# Reading the interface between a nanobody and a nitroreductase

The starting design is a 120-residue nanobody that lays its CDR3 loop across the target, with CDR1 and CDR2 touching alongside. The target is a nitroreductase family deazaflavin-dependent oxidoreductase from Cryobacterium. Every structure and binding outcome here is computed, with no affinity measurement behind it.

Target: MSFDDRHRQMYSGGRPGRAALRSNRFMGRLAASGLLGWWLIRLDTVNPKSGTPLRLPLVTARVDRRRYVVSMLGQGARWVRNVRAADGRVSIRAGMSRAVQLTEVDVGRRPAIIKNYLQRAPGARPHIPVDKDAPVAEFAAIAADYPVFEIGRVR

Starting nanobody: QLQLVESGGGLVQAGGSMRLSCAASGTGDIARMGWHRQAPGKQRELVARIGPLSTDYDDSVKGRFTISRDNTKNTVYLQMNSLKVEDTAVYYCAATVSLGPVRPSTVLYWGQGTQVTVSS

Folding the sequences together gives this model.
Amino acid sequence: MSFDDRHRQMYSGGRPGRAALRSNRFMGRLAASGLLGWWLIRLDTVNPKSGTPLRLPLVTARVDRRRYVVSMLGQGARWVRNVRAADGRVSIRAGMSRAVQLTEVDVGRRPAIIKNYLQRAPGARPHIPVDKDAPVAEFAAIAADYPVFEIGRVR
Amino acid sequence: QLQLVESGGGLVQAGGSMRLSCAASGTGDIARMGWHRQAPGKQRELVARIGPLSTDYDDSVKGRFTISRDNTKNTVYLQMNSLKVEDTAVYYCAATVSLGPVRPSTVLYWGQGTQVTVSS
């Protein structure tokens, strides 16, 4: 438990959520710019019922020259539901915007991908309860809880 | 900006039941949601919390209270059964929001609170 984070959140005079949201919007714009290549991308999805757009920065994992996105907030993340409702057809922006096919990865393949992801995505470490330096095999216990999608071309 | 709105509080007799709801609105990726309570003269304490992998309960409410979450509505519920006078408190909804995949910290948001009063 982070004592400093809890106290900062409780006693900050400003709007910690507001400042944090402005920083996250900046990271979304940076991801969209393409300046960080494919390490940090903006994923663009839509809510299937309302059509409301949901855009967020994601760090990609790269294993064996394939690229992946990981849901650090698990099965209940809004973007995961949007992706599944769209059968994986969404857009990514990293400079240019492009349509992609996200294909859900079988649980057995996830451990290596999630470990790679944790090296690249410090923001995910508070949410995935396996140490980034743990052997790959230890990720098997939690792999089912963290959806992984391979980024592919639209056919 | 995330806003948390609690509902469902009020007066109930000991042994009774009550259900609290908390709806989250606004922007932000919610990692965990939960309930805390503060009795008069006491510090705010965790009652129940639900996250992607686990649900935590304070020992004093285990078996009597159940937390659940509807991710499609970003709503968390607290079903409180077998209420005791000692459960009297202001109940606050709380949510932990992710700061994205790069920054390894989170932000804690609180609701305004709803009074629960258990009479004997």

Numbering runs sequentially along each chain, without an antibody scheme. In CDR3, P101 rests against target P57, L58 and V59, and V102 against target M27, W39 and L40. Both form backbone hydrogen bonds with target G123. In CDR1, D29 makes a salt bridge with target R78, while CDR2's L53 meets target P129, I142, D145 and Y146.

Each round mutates the baseline, the best design so far.

## Round 1: G100S

Would G100S help or hurt the interaction with the target?

Prediction: Hurt, badly.

Binder G100 only grazes target M72 and G123, yet with serine the nanobody cannot be placed reliably. Glycine may allow a tight fit or a backbone turn that serine disfavors. The baseline stays.

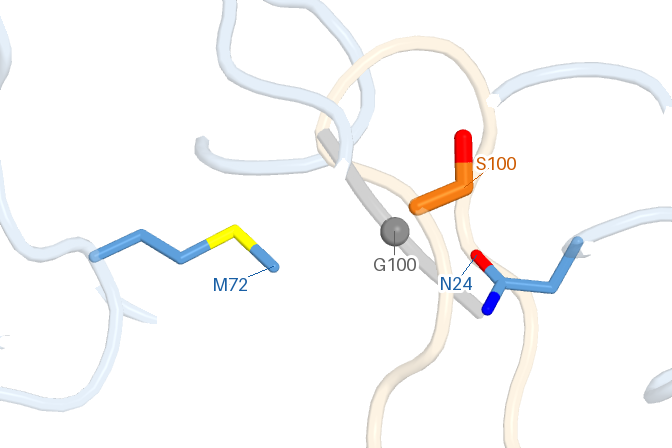
G100S beside target N24 and M72, with the old side chain gray, the new one orange and target residues blue. Here and below, any dashes link polar atoms that lie close in one sampled model; the text follows the consensus of the predictions, so the two can differ.

## Round 2: T106K

Does T106K improve binding, or is it a liability?

Prediction: It's a serious liability.

Binder T106 brushes target H127, and the lysine variant has no dependable bound arrangement. A long, positive side chain may be hard to accommodate here, although so light a contact explains little. Threonine remains.

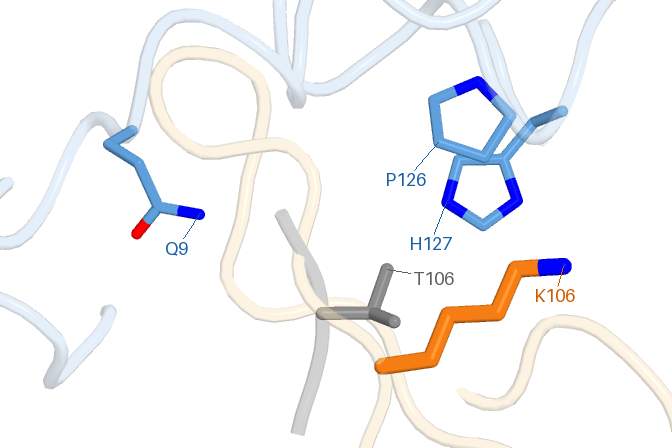
T106K with target Q9, P126 and H127.

## Round 3: R32F/R103H

Is R32F/R103H predicted to be the better binder here?

Prediction: No, far worse.

Binder R32 lightly touches target P126 and H127, and R103 hydrogen-bonds to target S23. Replacing both flexible, charged side chains with rings leaves no convincing complex. Either mutation could be responsible, and neither is kept.

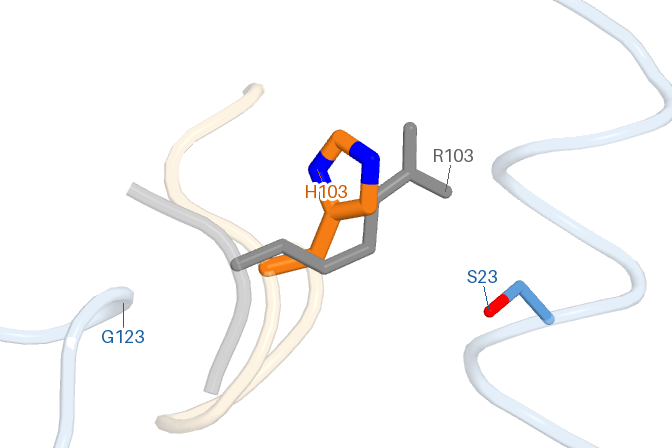
R103H with target S23 and G123.

## Round 4: R103L/S105L

Would R103L/S105L help or hurt the interaction?

Prediction: Help.

Binder L103 gives up arginine's hydrogen bond to target S23 and merely skims S23 and G123. Position 105 has no stable contact before or after. Elsewhere, binder V107 gains contact with target M10, while D29 loses its salt bridge to target R78. These contacts do not clearly explain the gain, and both leucines enter the baseline together.

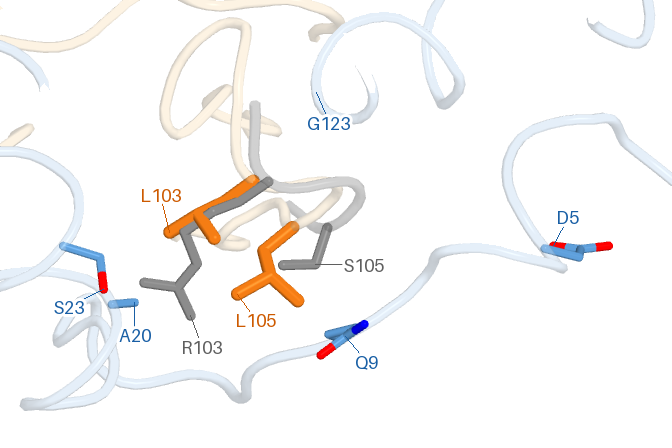
R103L/S105L with target D5, Q9, A20, S23 and G123.

## Round 5: V102I/Y109N

Does V102I/Y109N improve binding, or is it a liability?

Prediction: Neither; it's about neutral.

Isoleucine keeps valine's contacts with target M27, W39 and L40 and the backbone bond to G123. This hydrophobic patch seems to accept an extra carbon without rewarding it. Binder position 109 makes no lasting contact as either residue. The baseline is unchanged.

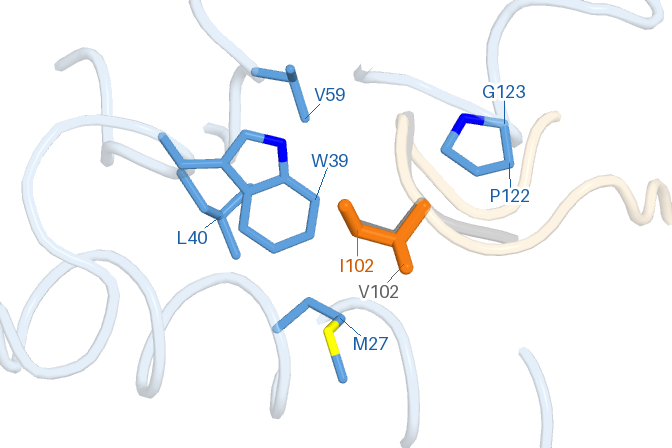
V102I with target M27, W39, L40, V59, P122 and G123.

## Round 6: G100S/V102M/P104F

Is G100S/V102M/P104F expected to bind better?

Prediction: No, much worse.

In the baseline, G100 skims target N24, M72 and G123, V102 occupies the hydrophobic patch, and P104 lies against target P122 and P126. The variant has no trustworthy placement and is dropped. G100S was damaging alone and may suffice here, so we cannot judge the other two mutations.

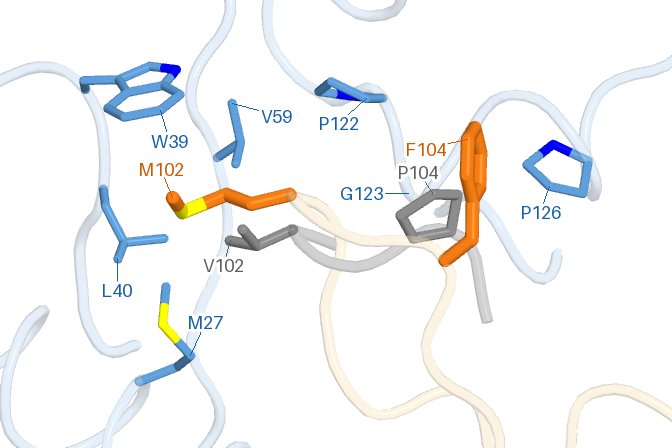
V102M/P104F with target M27, W39, L40, P122 and P126.

## Round 7: R32S/S98W/P104S

Would R32S/S98W/P104S help or hurt?

Prediction: Hurt, severely.

Binder R32 grazes target P126 and H127, S98 meets target L73, and P104 meets target P122 and P126. After mutation, no reliable complex emerges. Tryptophan may crowd its site, and losing proline may loosen CDR3, but the effects cannot be separated. The baseline holds.

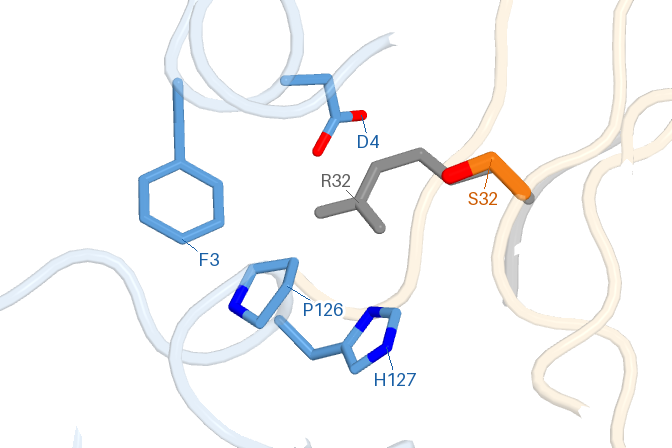
R32S laid onto the earlier design's pose, with target F3, D4, P126 and H127.

## Round 8: R32P/L53G/V102I

Does R32P/L53G/V102I improve binding, or is it a liability?

Prediction: It's a major liability.

The mutations remove the arginine near target H127 and the leucine against target P129 and I142, and the binding position becomes uncertain. Since V102I was tolerated in round 5, suspicion falls on the other two, singly or together. None is carried forward.

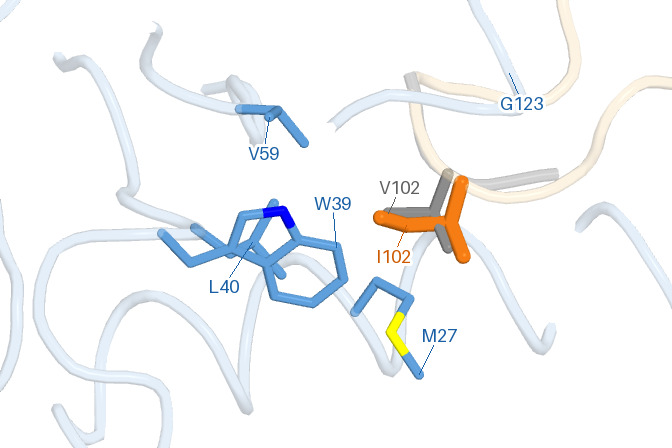
V102I with target M27, W39, L40, V59 and G123.

## Round 9: R49K/S98L/V107P

Is R49K/S98L/V107P the better binder?

Prediction: No, worse by a wide margin.

Binder R49 just reaches target S2, S98 rests on target L73, and V107 on target M10. The variant cannot be positioned with confidence. Added bulk at 98 or a constrained backbone at 107 could disturb CDR3, though neither is isolated. We keep the baseline.

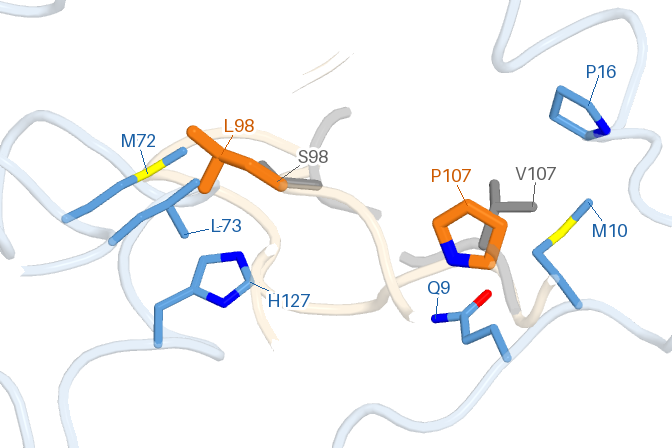
S98L/V107P laid onto the earlier design's pose, with target Q9, M10, P16, M72, L73 and H127.

## Round 10: L53G

Would L53G alone help or hurt the interaction?

Prediction: Help.

Glycine surrenders leucine's packing against target P129, I142, D145 and Y146, retaining only a faint touch on D145. In exchange, binder D29 regains its salt bridge to target R78, A31 meets target H127, and R32 hydrogen-bonds to the backbone of target P126. Removing bulk from CDR2 plausibly lets CDR1 settle closer.

G53 joins the baseline, and R32P becomes the likeliest culprit in round 8.

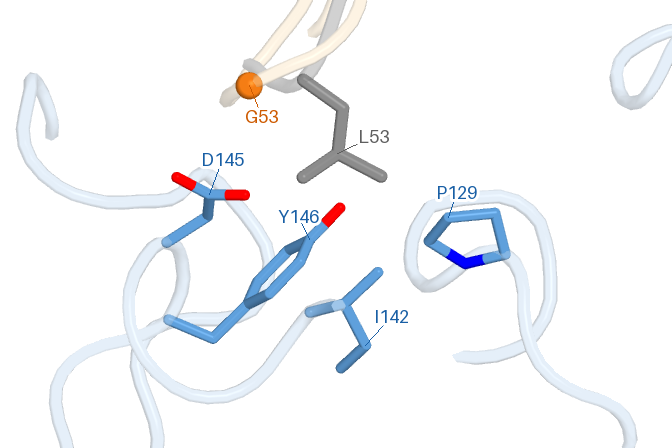
L53G with target P129, I142, D145 and Y146.

## Round 11: R32Y

Does R32Y improve binding, or is it a liability?

Prediction: It's a liability.

Binder R32 now forms a salt bridge with target D4 and hydrogen bonds with H127 and the P126 backbone. Tyrosine only brushes the latter two, probably because it lacks arginine's flexible reach and multiple donors. Binder S98 gains a hydrogen bond to target H127, but contacts with target G74, G76 and M10 are lost. Arginine stays.

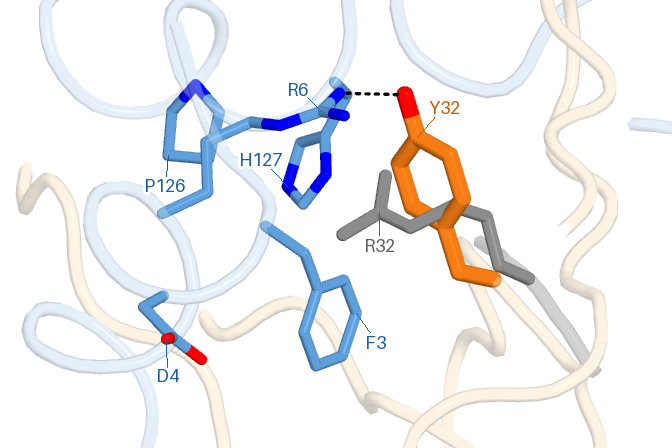
R32Y with target F3, D4, R6, P126 and H127.

## Round 12: T106V/V107M/L108D

Is T106V/V107M/L108D predicted to be the better binder?

Prediction: Yes, better.

Beforehand, this stretch makes backbone hydrogen bonds to target M10 and S12 and lies against M10, Y11, S12 and P126. Afterwards, V106 grazes target Y11, P126 and H127, M107 has no steady partner, and D108 keeps contact with target Y11. Binder R32 also loses its salt bridge to target D4. This thinner set of contacts does not explain the improvement. All three mutations join the baseline.

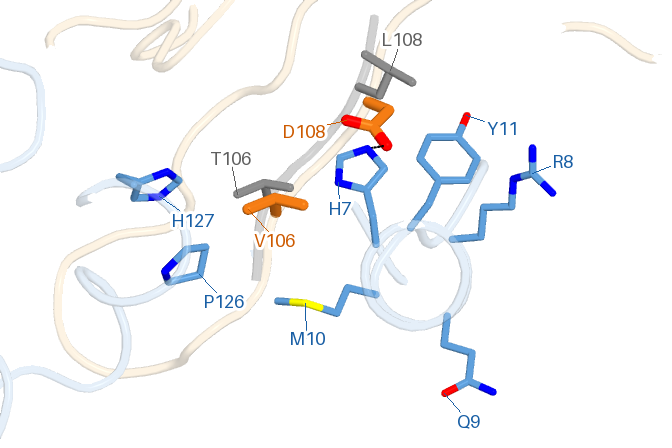
T106V/L108D with target H7 through Y11, P126 and H127.

## Round 13: G53L

Would G53L help or hurt in this setting?

Prediction: Hurt.

Leucine trades glycine's backbone hydrogen bond to target Y146 for packing against P129, I142, D145 and Y146. Meanwhile, binder A31 loses target H127, and R32 loses its hydrogen bonds to target P126 and H127. This mirrors round 10 and supports the idea that bulk here holds CDR1 away. Glycine is retained.

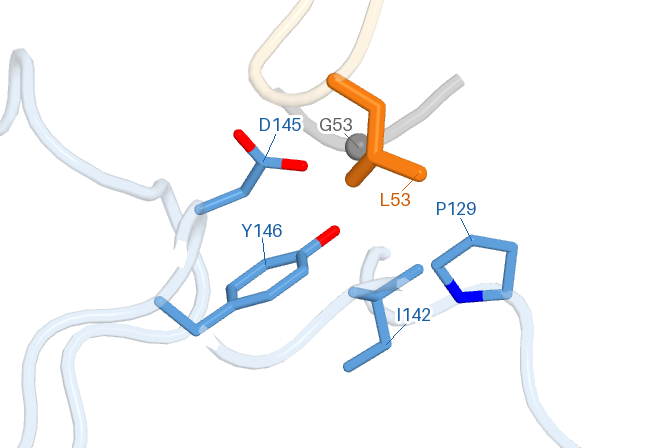
G53L with target P129, I142, D145 and Y146.

## Round 14: R49Y/G53Y/M107Y

Does R49Y/G53Y/M107Y improve binding, or is it a liability?

Prediction: It's a large liability.

Binder positions 49 and 107 previously lacked stable partners. Now Y49 meets target R6 and M10, and Y107 meets target G14, R15 and P16. Y53 replaces glycine's bond to target Y146 with packing against P129 and I142 and a hydrogen bond to the A141 backbone.

However, the nanobody shifts, and binder D29, R32 and P52 lose their respective links to target R78, H127 and L73. The new contacts seem to displace more useful ones, though no single tyrosine can be blamed. The baseline stands.

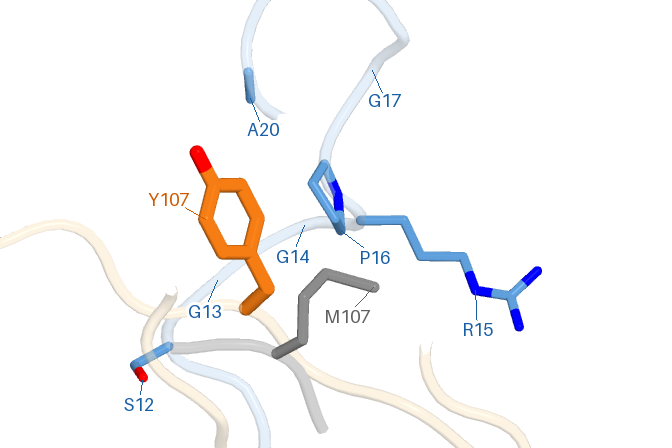
M107Y with target S12 through G17 and A20.

## Round 15: L99V/L103Q

Is L99V/L103Q expected to be the better binder?

Prediction: No, comparable.

Binder L99 touches target L21, while valine also meets G17 and A20. Where L103 made only glancing contact, glutamine rests on target A20 and hydrogen-bonds to S23. New polar links form to target D5, Y11 and G13, but contacts with H127, Y146 and M72 are lost. Gains and losses may cancel, and the baseline stays.

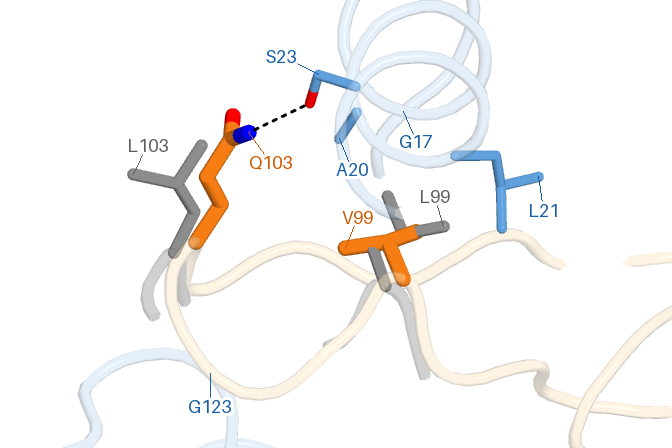
L99V/L103Q with target G17, A20, L21, S23 and G123.

## Round 16: R49V/L99E/L103T

Would R49V/L99E/L103T help or hurt?

Prediction: Hurt, greatly.

Of these binder residues, only L99 is firmly engaged, against target L21. The variant yields no credible bound arrangement. A charged glutamate beside that hydrophobic surface is a plausible cause, but it is not tested alone. All three mutations are discarded.

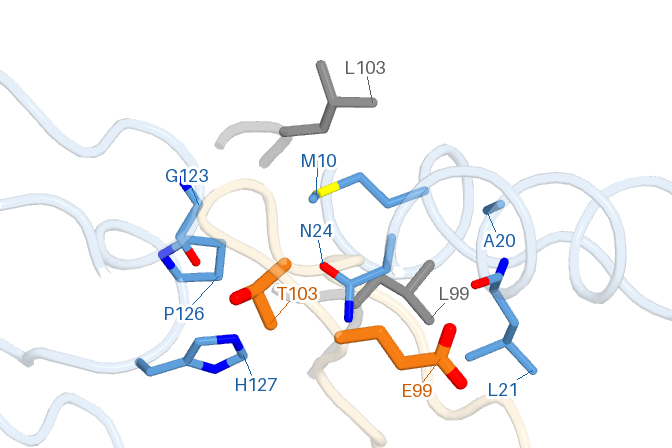
L99E/L103T laid onto the earlier design's pose, with target M10, A20, L21, N24, G123, P126 and H127.

## The best design and what this target wants

The best design comes from round 12. It carries L53G/R103L/S105L/T106V/V107M/L108D and is predicted to bind far better than the start, with a confidently modelled interface.

Final nanobody: QLQLVESGGGLVQAGGSMRLSCAASGTGDIARMGWHRQAPGKQRELVARIGPGSTDYDDSVKGRFTISRDNTKNTVYLQMNSLKVEDTAVYYCAATVSLGPVLPLVMDYWGQGTQVTVSS

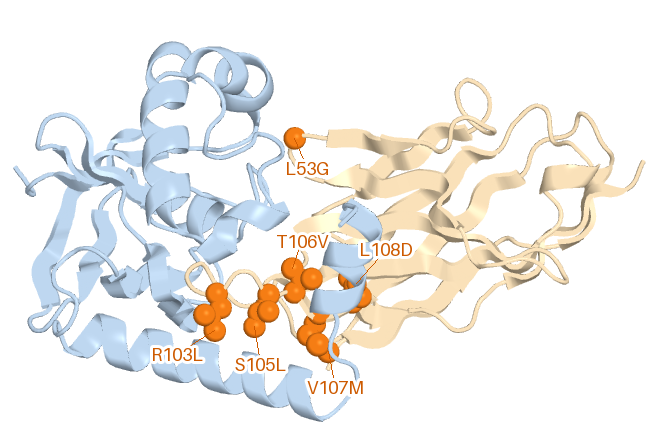
The whole final complex, with the target pale blue, the binder pale orange and side chains that differ from the start as orange spheres.

The predictions favor a compact, hydrophobic CDR3 tip: P101 against target P57, L58, V59 and M72, and valine or isoleucine at 102 against target M27, W39 and L40, both backbone-bonded to target G123. Around that tip, they favor glycine at 100, an aliphatic residue at 99 beside target L21, and P104 against target P122. The mutations at 103 and 105 through 108 are supported only as groups.

In the other loops, they favor glycine at 53, which appears to let A31 and R32 engage the target's P126–H127 segment. Acidic D29 pairs with target R78, and P52 rests against target L73, G74 and Y146.

The predictions disfavor serine at 100, lysine at 106, tyrosine at 32 and leucine at 53, each tested alone. Less certainly, they argue against proline at 32, bulk at 98 and negative charge at 99. They favor keeping all three loops seated together over adding packing at any one position.